A nanobody against a Microbacterium PadR family regulator

A tyrosine on one of the target's helices met all three binding loops (CDRs) of the starting nanobody. The target, a PadR family transcriptional regulator from Microbacterium, presented it within a largely nonpolar helical patch, beside strands rich in arginine. All structures and binding effects described here came from computation rather than experiment.

Target sequence: MRVAHTRLSGWPCGSRRDATEDLLRVGIFSLIRICPLFRVDVMKTPSPLQFTLLTALTGRTLHGYALVEEVSTLTGQRPGVATVYAALEKLLALGWIAQTQDEIVGGRLRRYYAISETGLHVLDLEAKALAQRARRAQFKLQQVRTAGAQA

Starting nanobody: EVQLLESGGGLVQPGGSLRLSCAASGRTFSIYIMGWFRQAPGKGREFVATIRWSRGRPYYGDSVKGRFTISRDNSKNTAYLQMNSLRAEDTAVYYCAADKDPFDDVQDESGVDYWGQGTQVTVSS

Modelled complex:
């Protein structure tokens, strides 16, 4: 196994022991060192289209037309090309995705996109929040069904 | 539609410099890429450079890499081509080009949606 002499403390904020201890009671934040720059990037909530694009780019590098098709598959509705382009430009500006190696396909220069580490973190947080919302709604629906069955 | 107006062409000595401008007007919100092609006498149109309206690196034809620089001024809807170290083989009519494809950059004249009228650049000793 290669030596993992990686400086995990290379984050811009340095050590904040007092702030970390104050946040240990929150639970979910005890695993993350709190940093103003990191919190701003991580705490933003993606739009539904941004969430879908980040999902499509997880584990894959795709070009813009392939992303239009992936959004269509994931949501059941085909988005406008200009709409996907505008969303990708916002994701680039946020640093949640990056443009990767270009290649020539059919005589045109194609640009590919990949999700960044920040984008993966944003997606993970939102996916967990959505799952929790879904579980709460399902619990309430089951309460109604149980009440009706007892009548 | 979109109208493209070039300026800045002229006569220049080898090794000299020239700056071309292309102002876009009309429905410019539908354009994602601006660029330059050139046509020397008796030849087809040759790709010179492209730049996107937003974020992204510009692309250059092999014959002009390192000598030409494309840029944009978003507030003026204008693309610029800075041409340095000019050579006799750079003599051509230079055409501003614009494209509505949001993802794929045009490198072939057949994919261009809008053309300017052209401006002559002549490099002679």
């Amino acid at each position: 196994m290669r030596v993992a002499h990686t400086r995990l403390s290379g984050w811009p904020c340095g050590s904040r022991r007092d702030a970390t201890e104050d946040l240990l009671r929150v639970g979910i934040f005890s695993l993350i060192r709190i940093c103003p720059l990191f919190r701003v990037d991580v705490m933003k909530t993606p739009s539904p289209l941004q969430f879908t694009l980040l999902t499509a780019l997880t584990g894959r590098t795709l070009h813009g037309y392939a992303l239009v098709e992936e959004v269509s598959t994931l949501t059941g509705q085909r988005p406008g090309v200009a709409t996907v382009y505008a969303a990708l430009e916002k994701l680039l500006a946020l640093g949640w995705i990056a443009q990767t190696q270009d290649e020539i396909v059919g005589g045109r220069l194609r640009r590919y996109y990949a999700i960044s580490e920040t984008g993966l973190h944003v997606l993970d947080l939102e996916a967990k929040a959505l799952a929790q919302r879904a579980r709460r709604a399902q619990f309430k629906l089951q309460q109604v069904r149980t009440a009706g069955a007892q009548a | 539609e979109v109208q493209l107006l070039e300026s800045g062409g002229g006569l220049v000595q080898p090794g000299g410099s020239l700056r071309l401008s292309c102002a876009a007007s009309g429905r410019t919100f539908s354009i994602y890429i601006m660029g330059w092609f050139r046509q020397a006498p008796g030849k087809g149109r040759e790709f010179v450079a492209t730049i996107r309206w937003s974020r992204g690196r510009p692309y250059y034809g092999d014959s002009v890499k390192g000598r030409f620089t494309i840029s944009r001024d978003n507030s003026k809807n204008t693309a610029y081509l800075q041409m340095n170290s000019l050579r006799a083989e750079d003599t051509a009519v230079y055409y501003c080009a614009a494209d509505k494809d949001p993802f794929d950059d045009v490198q072939d004249e057949s994919g261009v949606d809008y053309w300017g009228q052209g401006t002559q650049v002549t490099v002679s000793s």

Numbering runs sequentially along each chain. The tyrosine was target Tyr85. Every changed residue belongs to the nanobody, and the partners it touches belong to the target.

1. The first variant combined Ser54Thr and Tyr59Ser in CDR2 with Phe103Met in CDR3. Ser54 had hydrogen-bonded to Tyr85 and Glu89, Tyr59 had touched Asp102, Leu109 and Arg111, and Phe103 had nestled among Gly64, Tyr65, Val81, Val84, Tyr85 and Leu88. The variant ranked worse than the start and could not be placed reliably. Losing either aromatic ring may have contributed.

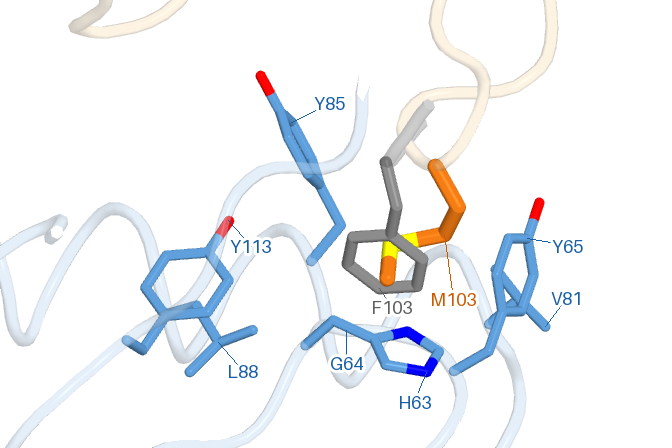
Phe103Met overlaid on the starting pose near target Tyr65, Val81, Tyr85 and Leu88, with the old side chain gray, the new one orange and target residues blue. Throughout, dashed lines are the polar contacts of just the one model drawn; the text follows the consensus of the predictions, so the two can differ.

2. Ser54Asn was joined by Asp101Gly and Asp104Thr in CDR3. Asp101 had hydrogen-bonded to Tyr65 and paired with Arg108, while Asp104 had paired with Arg110. This combination also ranked worse, with an uncertain pose. Removing acids that faced arginines was a plausible cause, although the Ser54 hydrogen bonds were also at stake.

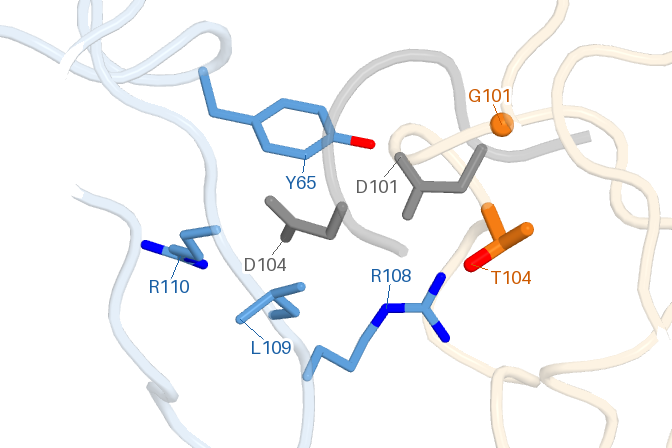
Asp104Thr and Asp101Gly overlaid on the starting pose beside target Tyr65, Arg108 and Arg110.

3. Ser54Asp, Arg55Lys and Phe103Met altered the hydrogen-bonding serine, a CDR2 arginine resting on Leu92, and the ring in the helical patch. The ranking was worse, and no dependable complex emerged. An aspartate near Glu89 might have been repelled, and methionine may have filled the patch poorly.

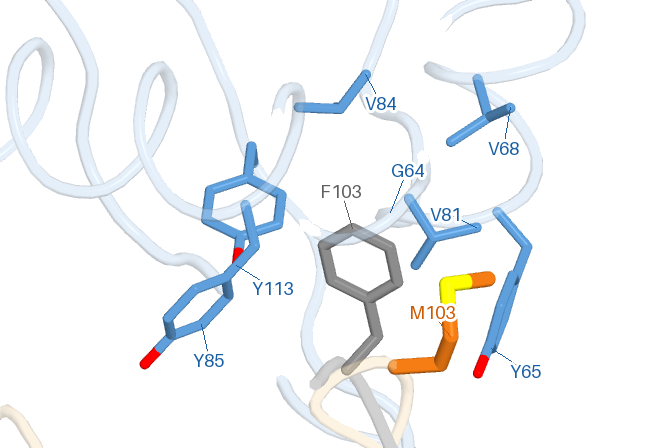
Phe103Met overlaid on the starting pose among target Tyr65, Val68, Val81, Val84 and Tyr85.

4. Gln107Leu changed a single CDR3 residue that had leaned on Leu109. It ranked far better and became the current lead. The leucine packed against Ile104, Gly107, Arg108 and Leu109 and made a backbone hydrogen bond with Gly107, although nanobody Tyr59 lost touch with Asp102. A nonpolar side chain probably covered the exposed isoleucine and leucine of the strands more effectively than an amide.

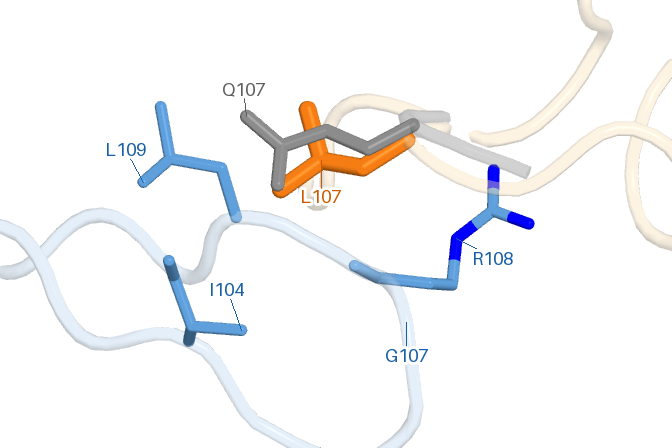
Gln107Leu beside target Ile104, Gly107, Arg108 and Leu109.

5. Ser54Lys, Phe103Leu and Asp108Thr came next. Ser54 still bonded to Tyr85 and Glu89, Phe103 now also reached Val68, and Asp108 in CDR3 only grazed Gly107. Against the current lead the variant ranked far worse, without a trustworthy pose. Leucine may have been a poor substitute for the flat ring, though its effect was not isolated.

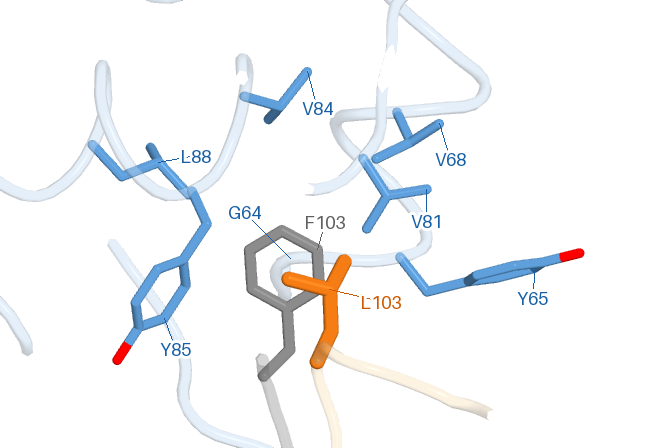
Phe103Leu among target Tyr65, Val68, Val81, Tyr85 and Leu88.

6. Asp101Tyr alone replaced the acid that had bridged Tyr65 and Arg108. The result ranked far worse. The tyrosine lay against Arg108 but made neither the hydrogen bond nor the salt bridge, and nanobody Asp104, Val106 and Leu107 each lost some packing. A bulky ring seemed to sacrifice polar contacts and unsettle the neighboring loop.

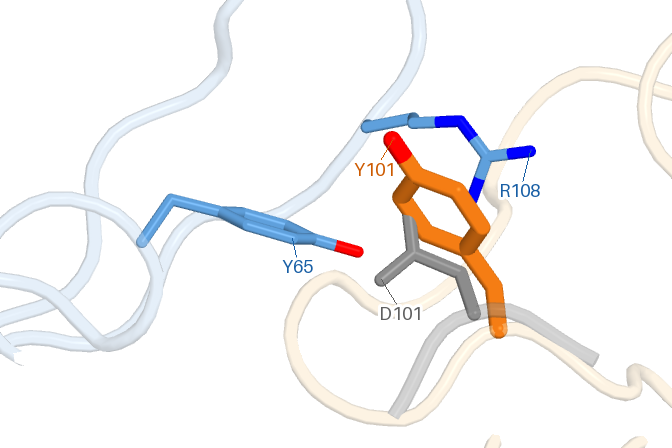
Asp101Tyr beside target Tyr65 and Arg108.

7. Arg52Gln, Arg55His and Phe103Asp removed a CDR2 charge close to the like-charged Arg111, the arginine on Leu92, and the ring between the helices. A far worse ranking followed, and the binding position was unresolved. Burying a carboxylate among nonpolar residues would be costly and could have outweighed any relief of repulsion.

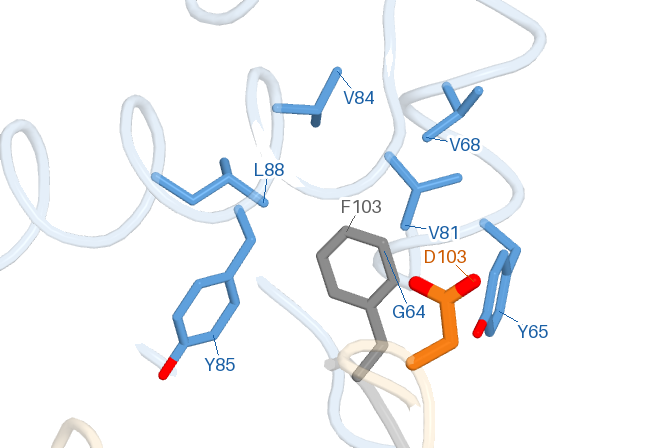
Phe103Asp overlaid on the lead's pose among target Tyr65, Val81, Val84, Tyr85 and Leu88.

8. Phe103Val, made on its own, shortened the side chain that had spanned the patch from Tyr65 to Leu88. It ranked far worse and yielded no credible pose. Nonpolar character alone was therefore insufficient, and the site probably needed the reach and shape of the phenyl ring.

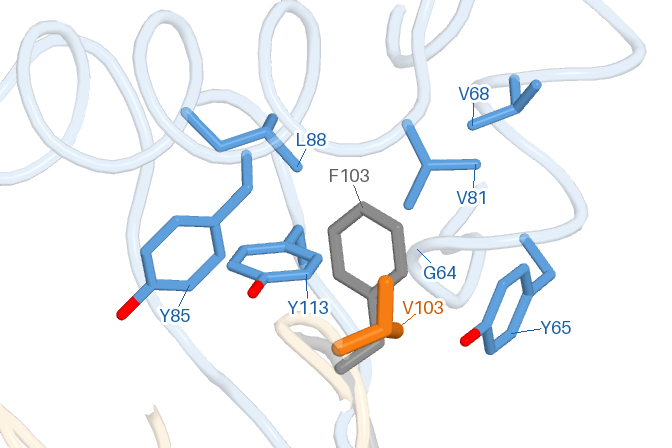
Phe103Val overlaid on the lead's pose near target Tyr65, Val81, Tyr85 and Leu88.

9. Pro102Met changed the adjacent CDR3 residue, which had rested on Val81 and Tyr85. The ranking was essentially unchanged, so proline was retained. Methionine kept both contacts and added Ala82, while nanobody Phe103 lost Val68. The small gain and loss may have cancelled.

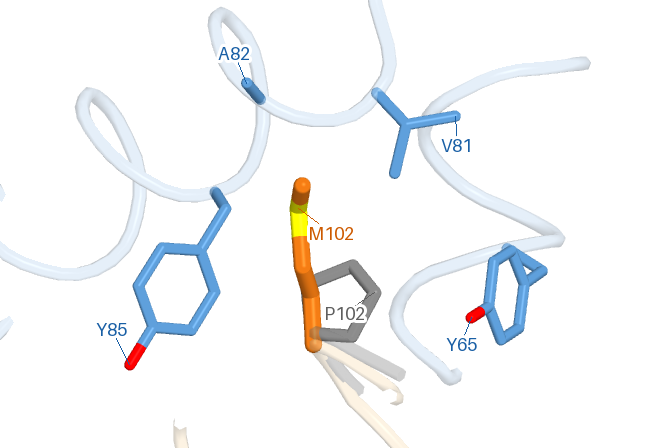
Pro102Met beside target Val81, Ala82 and Tyr85.

10. Tyr32Met in CDR1 was combined with Arg55Leu and Asp101Trp. The original residues had touched, respectively, Tyr85, Leu92, and both Tyr65 and Arg108. This variant ranked far worse and lacked a well-defined pose. Tryptophan may have repeated the difficulty seen with tyrosine at position 101, but the other changes could have shared the cost.

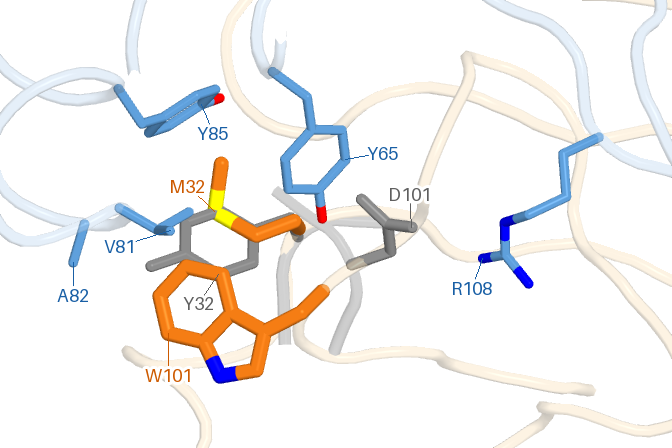
Asp101Trp and Tyr32Met overlaid on the lead's pose near target Tyr65, Tyr85 and Arg108.

11. Arg52Asp reversed the charge near Arg111, while Asp99Phe and Asp105Gly removed CDR3 acids that had paired with Arg108 and Arg111, respectively. Asp105 had also packed against Leu109 and bonded to its backbone. Together they ranked far worse. Asp52 did form a salt bridge with Arg111, but Phe99 found no steady partner and Gly105 kept only the backbone bond. The new ion pair apparently could not offset the other losses, perhaps including the packing on Leu109.

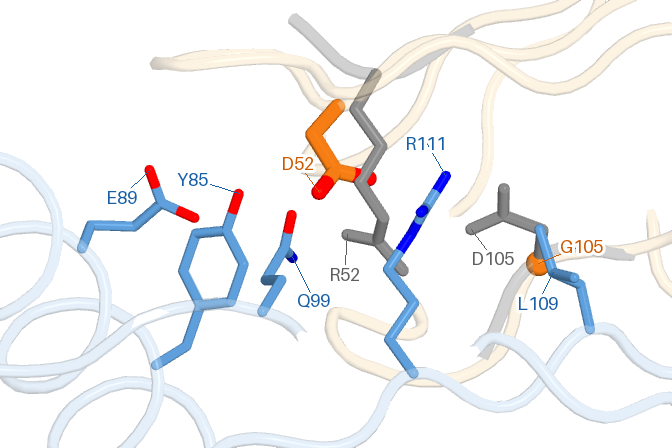
Asp105Gly and Arg52Asp near target Leu109 and Arg111.

12. Ile33Ala in CDR1 accompanied Asp99Asn and Gly111Glu in CDR3. Ile33 had made no lasting target contact, Asp99 had paired with Arg108, and Gly111 had barely reached that arginine. The variant ranked better, and all three changes entered the current lead. Glu111 packed against Arg108, whereas Ala33 and Asn99 had no steady partners. Nanobody Tyr59 regained Asp102, and nanobody Asp101 lost its salt bridge but kept its hydrogen bond to Tyr65. Moving an acid to another position around Arg108 may have helped, though no single change could be credited.

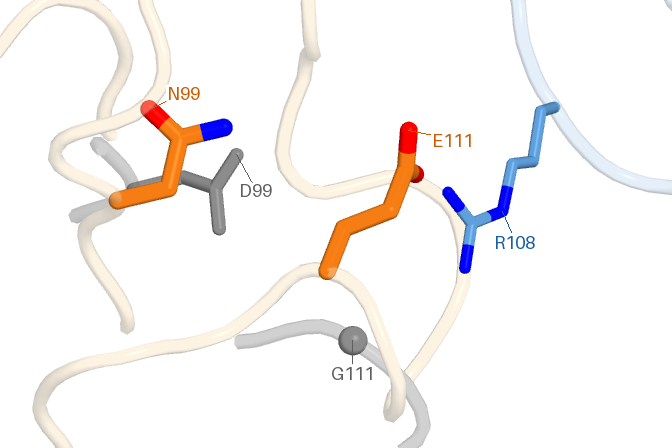
Gly111Glu and Asp99Asn near target Arg108.

13. Ser54Tyr, Asp105Glu and Glu111Met altered residues that had, respectively, bonded to Tyr85, touched Leu109 and Arg111, and lain against Arg108. The ranking was far worse. Tyr54 only brushed Tyr85 and Glu89, while Glu105 and Met111 kept their predecessors' partners. Nanobody Arg55 lost a salt bridge to Glu89, and Tyr59 its hydrogen bond to Asp102. The large ring may have displaced CDR2, but these contacts did not fully explain so large a drop.

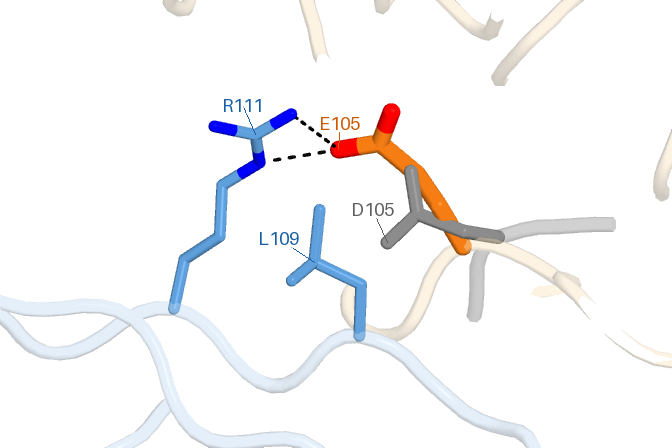
Asp105Glu beside target Leu109 and Arg111.

14. Arg57Val in CDR2 was tested with Asn99Phe and Phe103Tyr. Arg57 had paired with Asp102 and made a backbone hydrogen bond to Arg111, Asn99 had no regular partner, and Phe103 occupied the helical patch. The variant ranked far worse, with no reliable placement. The added hydroxyl at position 103 may have been hard to bury, although Phe99 had also appeared in an earlier decline.

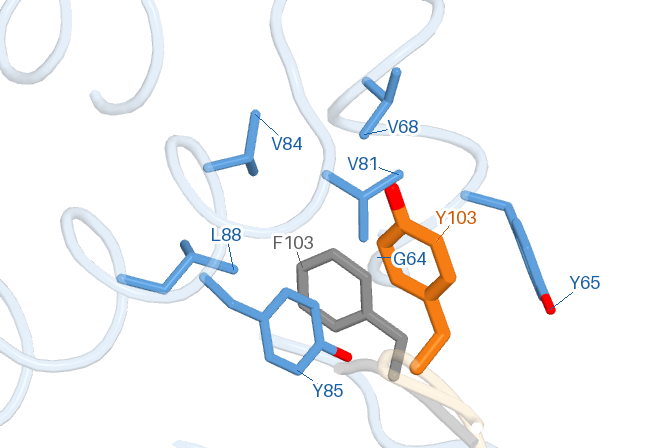
Phe103Tyr among target Tyr65, Val81, Val84, Tyr85 and Leu88.

15. Ser54Lys, Arg57Val and Asp105Val replaced the serine bonded to Tyr85, the arginine paired with Asp102, and the acid touching Leu109 and Arg111. This set ranked better and became the current lead. Lys54 packed against Glu89, Val57 had no steady contact, and Val105 lay on Leu109 with a backbone hydrogen bond to it. Nanobody Arg52 took over the salt bridge to Asp102, and Tyr59 shifted onto Ile104. Valine plausibly suited the strand, and lysine the nearby acid. Lys54 and Val57 were thus tolerated here, which cast more suspicion on the Phe103 changes in variants 5 and 14.

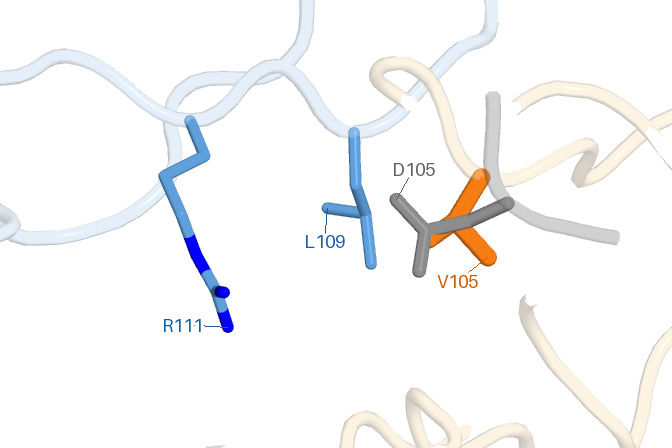
Asp105Val beside target Leu109 and Arg111.

16. Arg52Glu, Lys54Val and Phe103Tyr changed the residues facing Asp102 and Arg111, Glu89, and the helical patch, respectively. The variant ranked far worse, and its pose was doubtful. CDR2 had lost positive charges near target acids, and the hydroxyl at position 103 was again a possible burden.

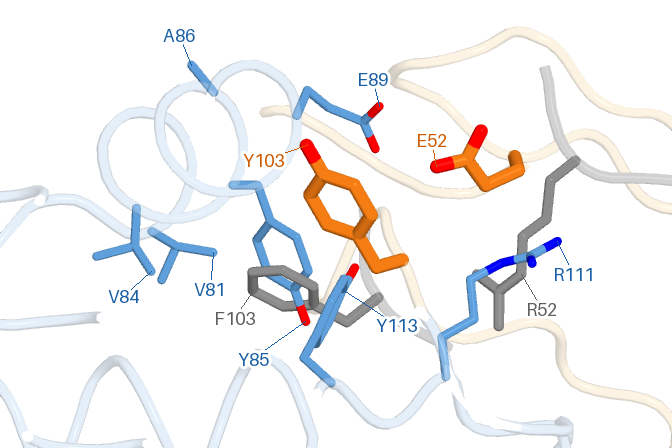
Phe103Tyr and Arg52Glu near target Val81, Tyr85, Glu89 and Arg111.

17. Arg52His came with Asp104Tyr and Leu107Pro. Arg52 had paired with Asp102, Asp104 with Arg108 and Arg110, and Leu107 had packed along Gly107, Arg108 and Leu109. Their replacement ranked far worse and left no convincing complex. The salt bridges were probably forfeited, and proline may have distorted the loop.

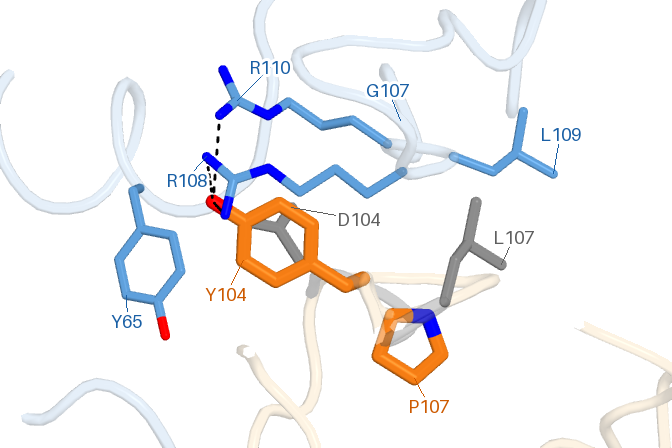
Asp104Tyr and Leu107Pro near target Tyr65, Arg108, Leu109 and Arg110.

Variant 15 was the best design overall, ranking far better than the start with a confidently predicted interface. It carried Ile33Ala, Ser54Lys, Arg57Val, Asp99Asn, Asp105Val, Gln107Leu and Gly111Glu.

Final nanobody: EVQLLESGGGLVQPGGSLRLSCAASGRTFSIYAMGWFRQAPGKGREFVATIRWKRGVPYYGDSVKGRFTISRDNSKNTAYLQMNSLRAEDTAVYYCAANKDPFDVVLDESEVDYWGQGTQVTVSS

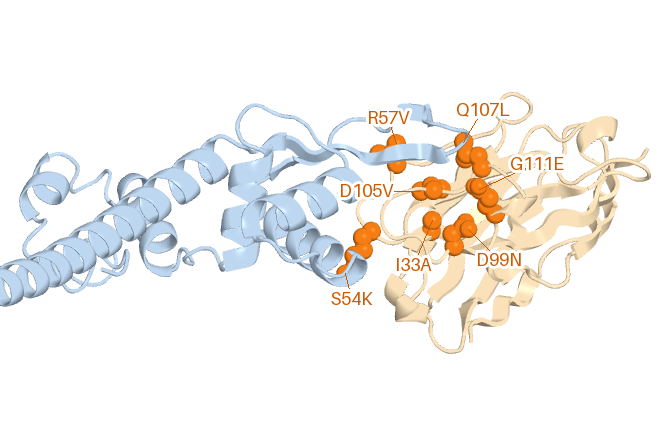
The final complex, with the target pale blue, the nanobody pale orange and side chains that differ from the start as orange spheres.

Against this target, the predictions favored phenylalanine at nanobody position 103, between target Tyr65, Val81, Val84, Tyr85 and Leu88, with proline or methionine beside it at 102. On the strands they favored nonpolar cover for target Leu109, most clearly leucine at 107 and, less certainly, valine at 105. The best design kept nanobody acids at 101, 104 and 111 facing target Arg108, with Asp101 also bonding to target Tyr65 and Asp104 reaching target Arg110. Its basic CDR2 residues at 52, 54 and 55 faced target Asp102 and Glu89. The clearest changes to avoid were a small side chain at 103 and a bulky ring at 101. Every other replacement of Phe103 or Arg52 also accompanied a worse ranking, though always alongside other changes.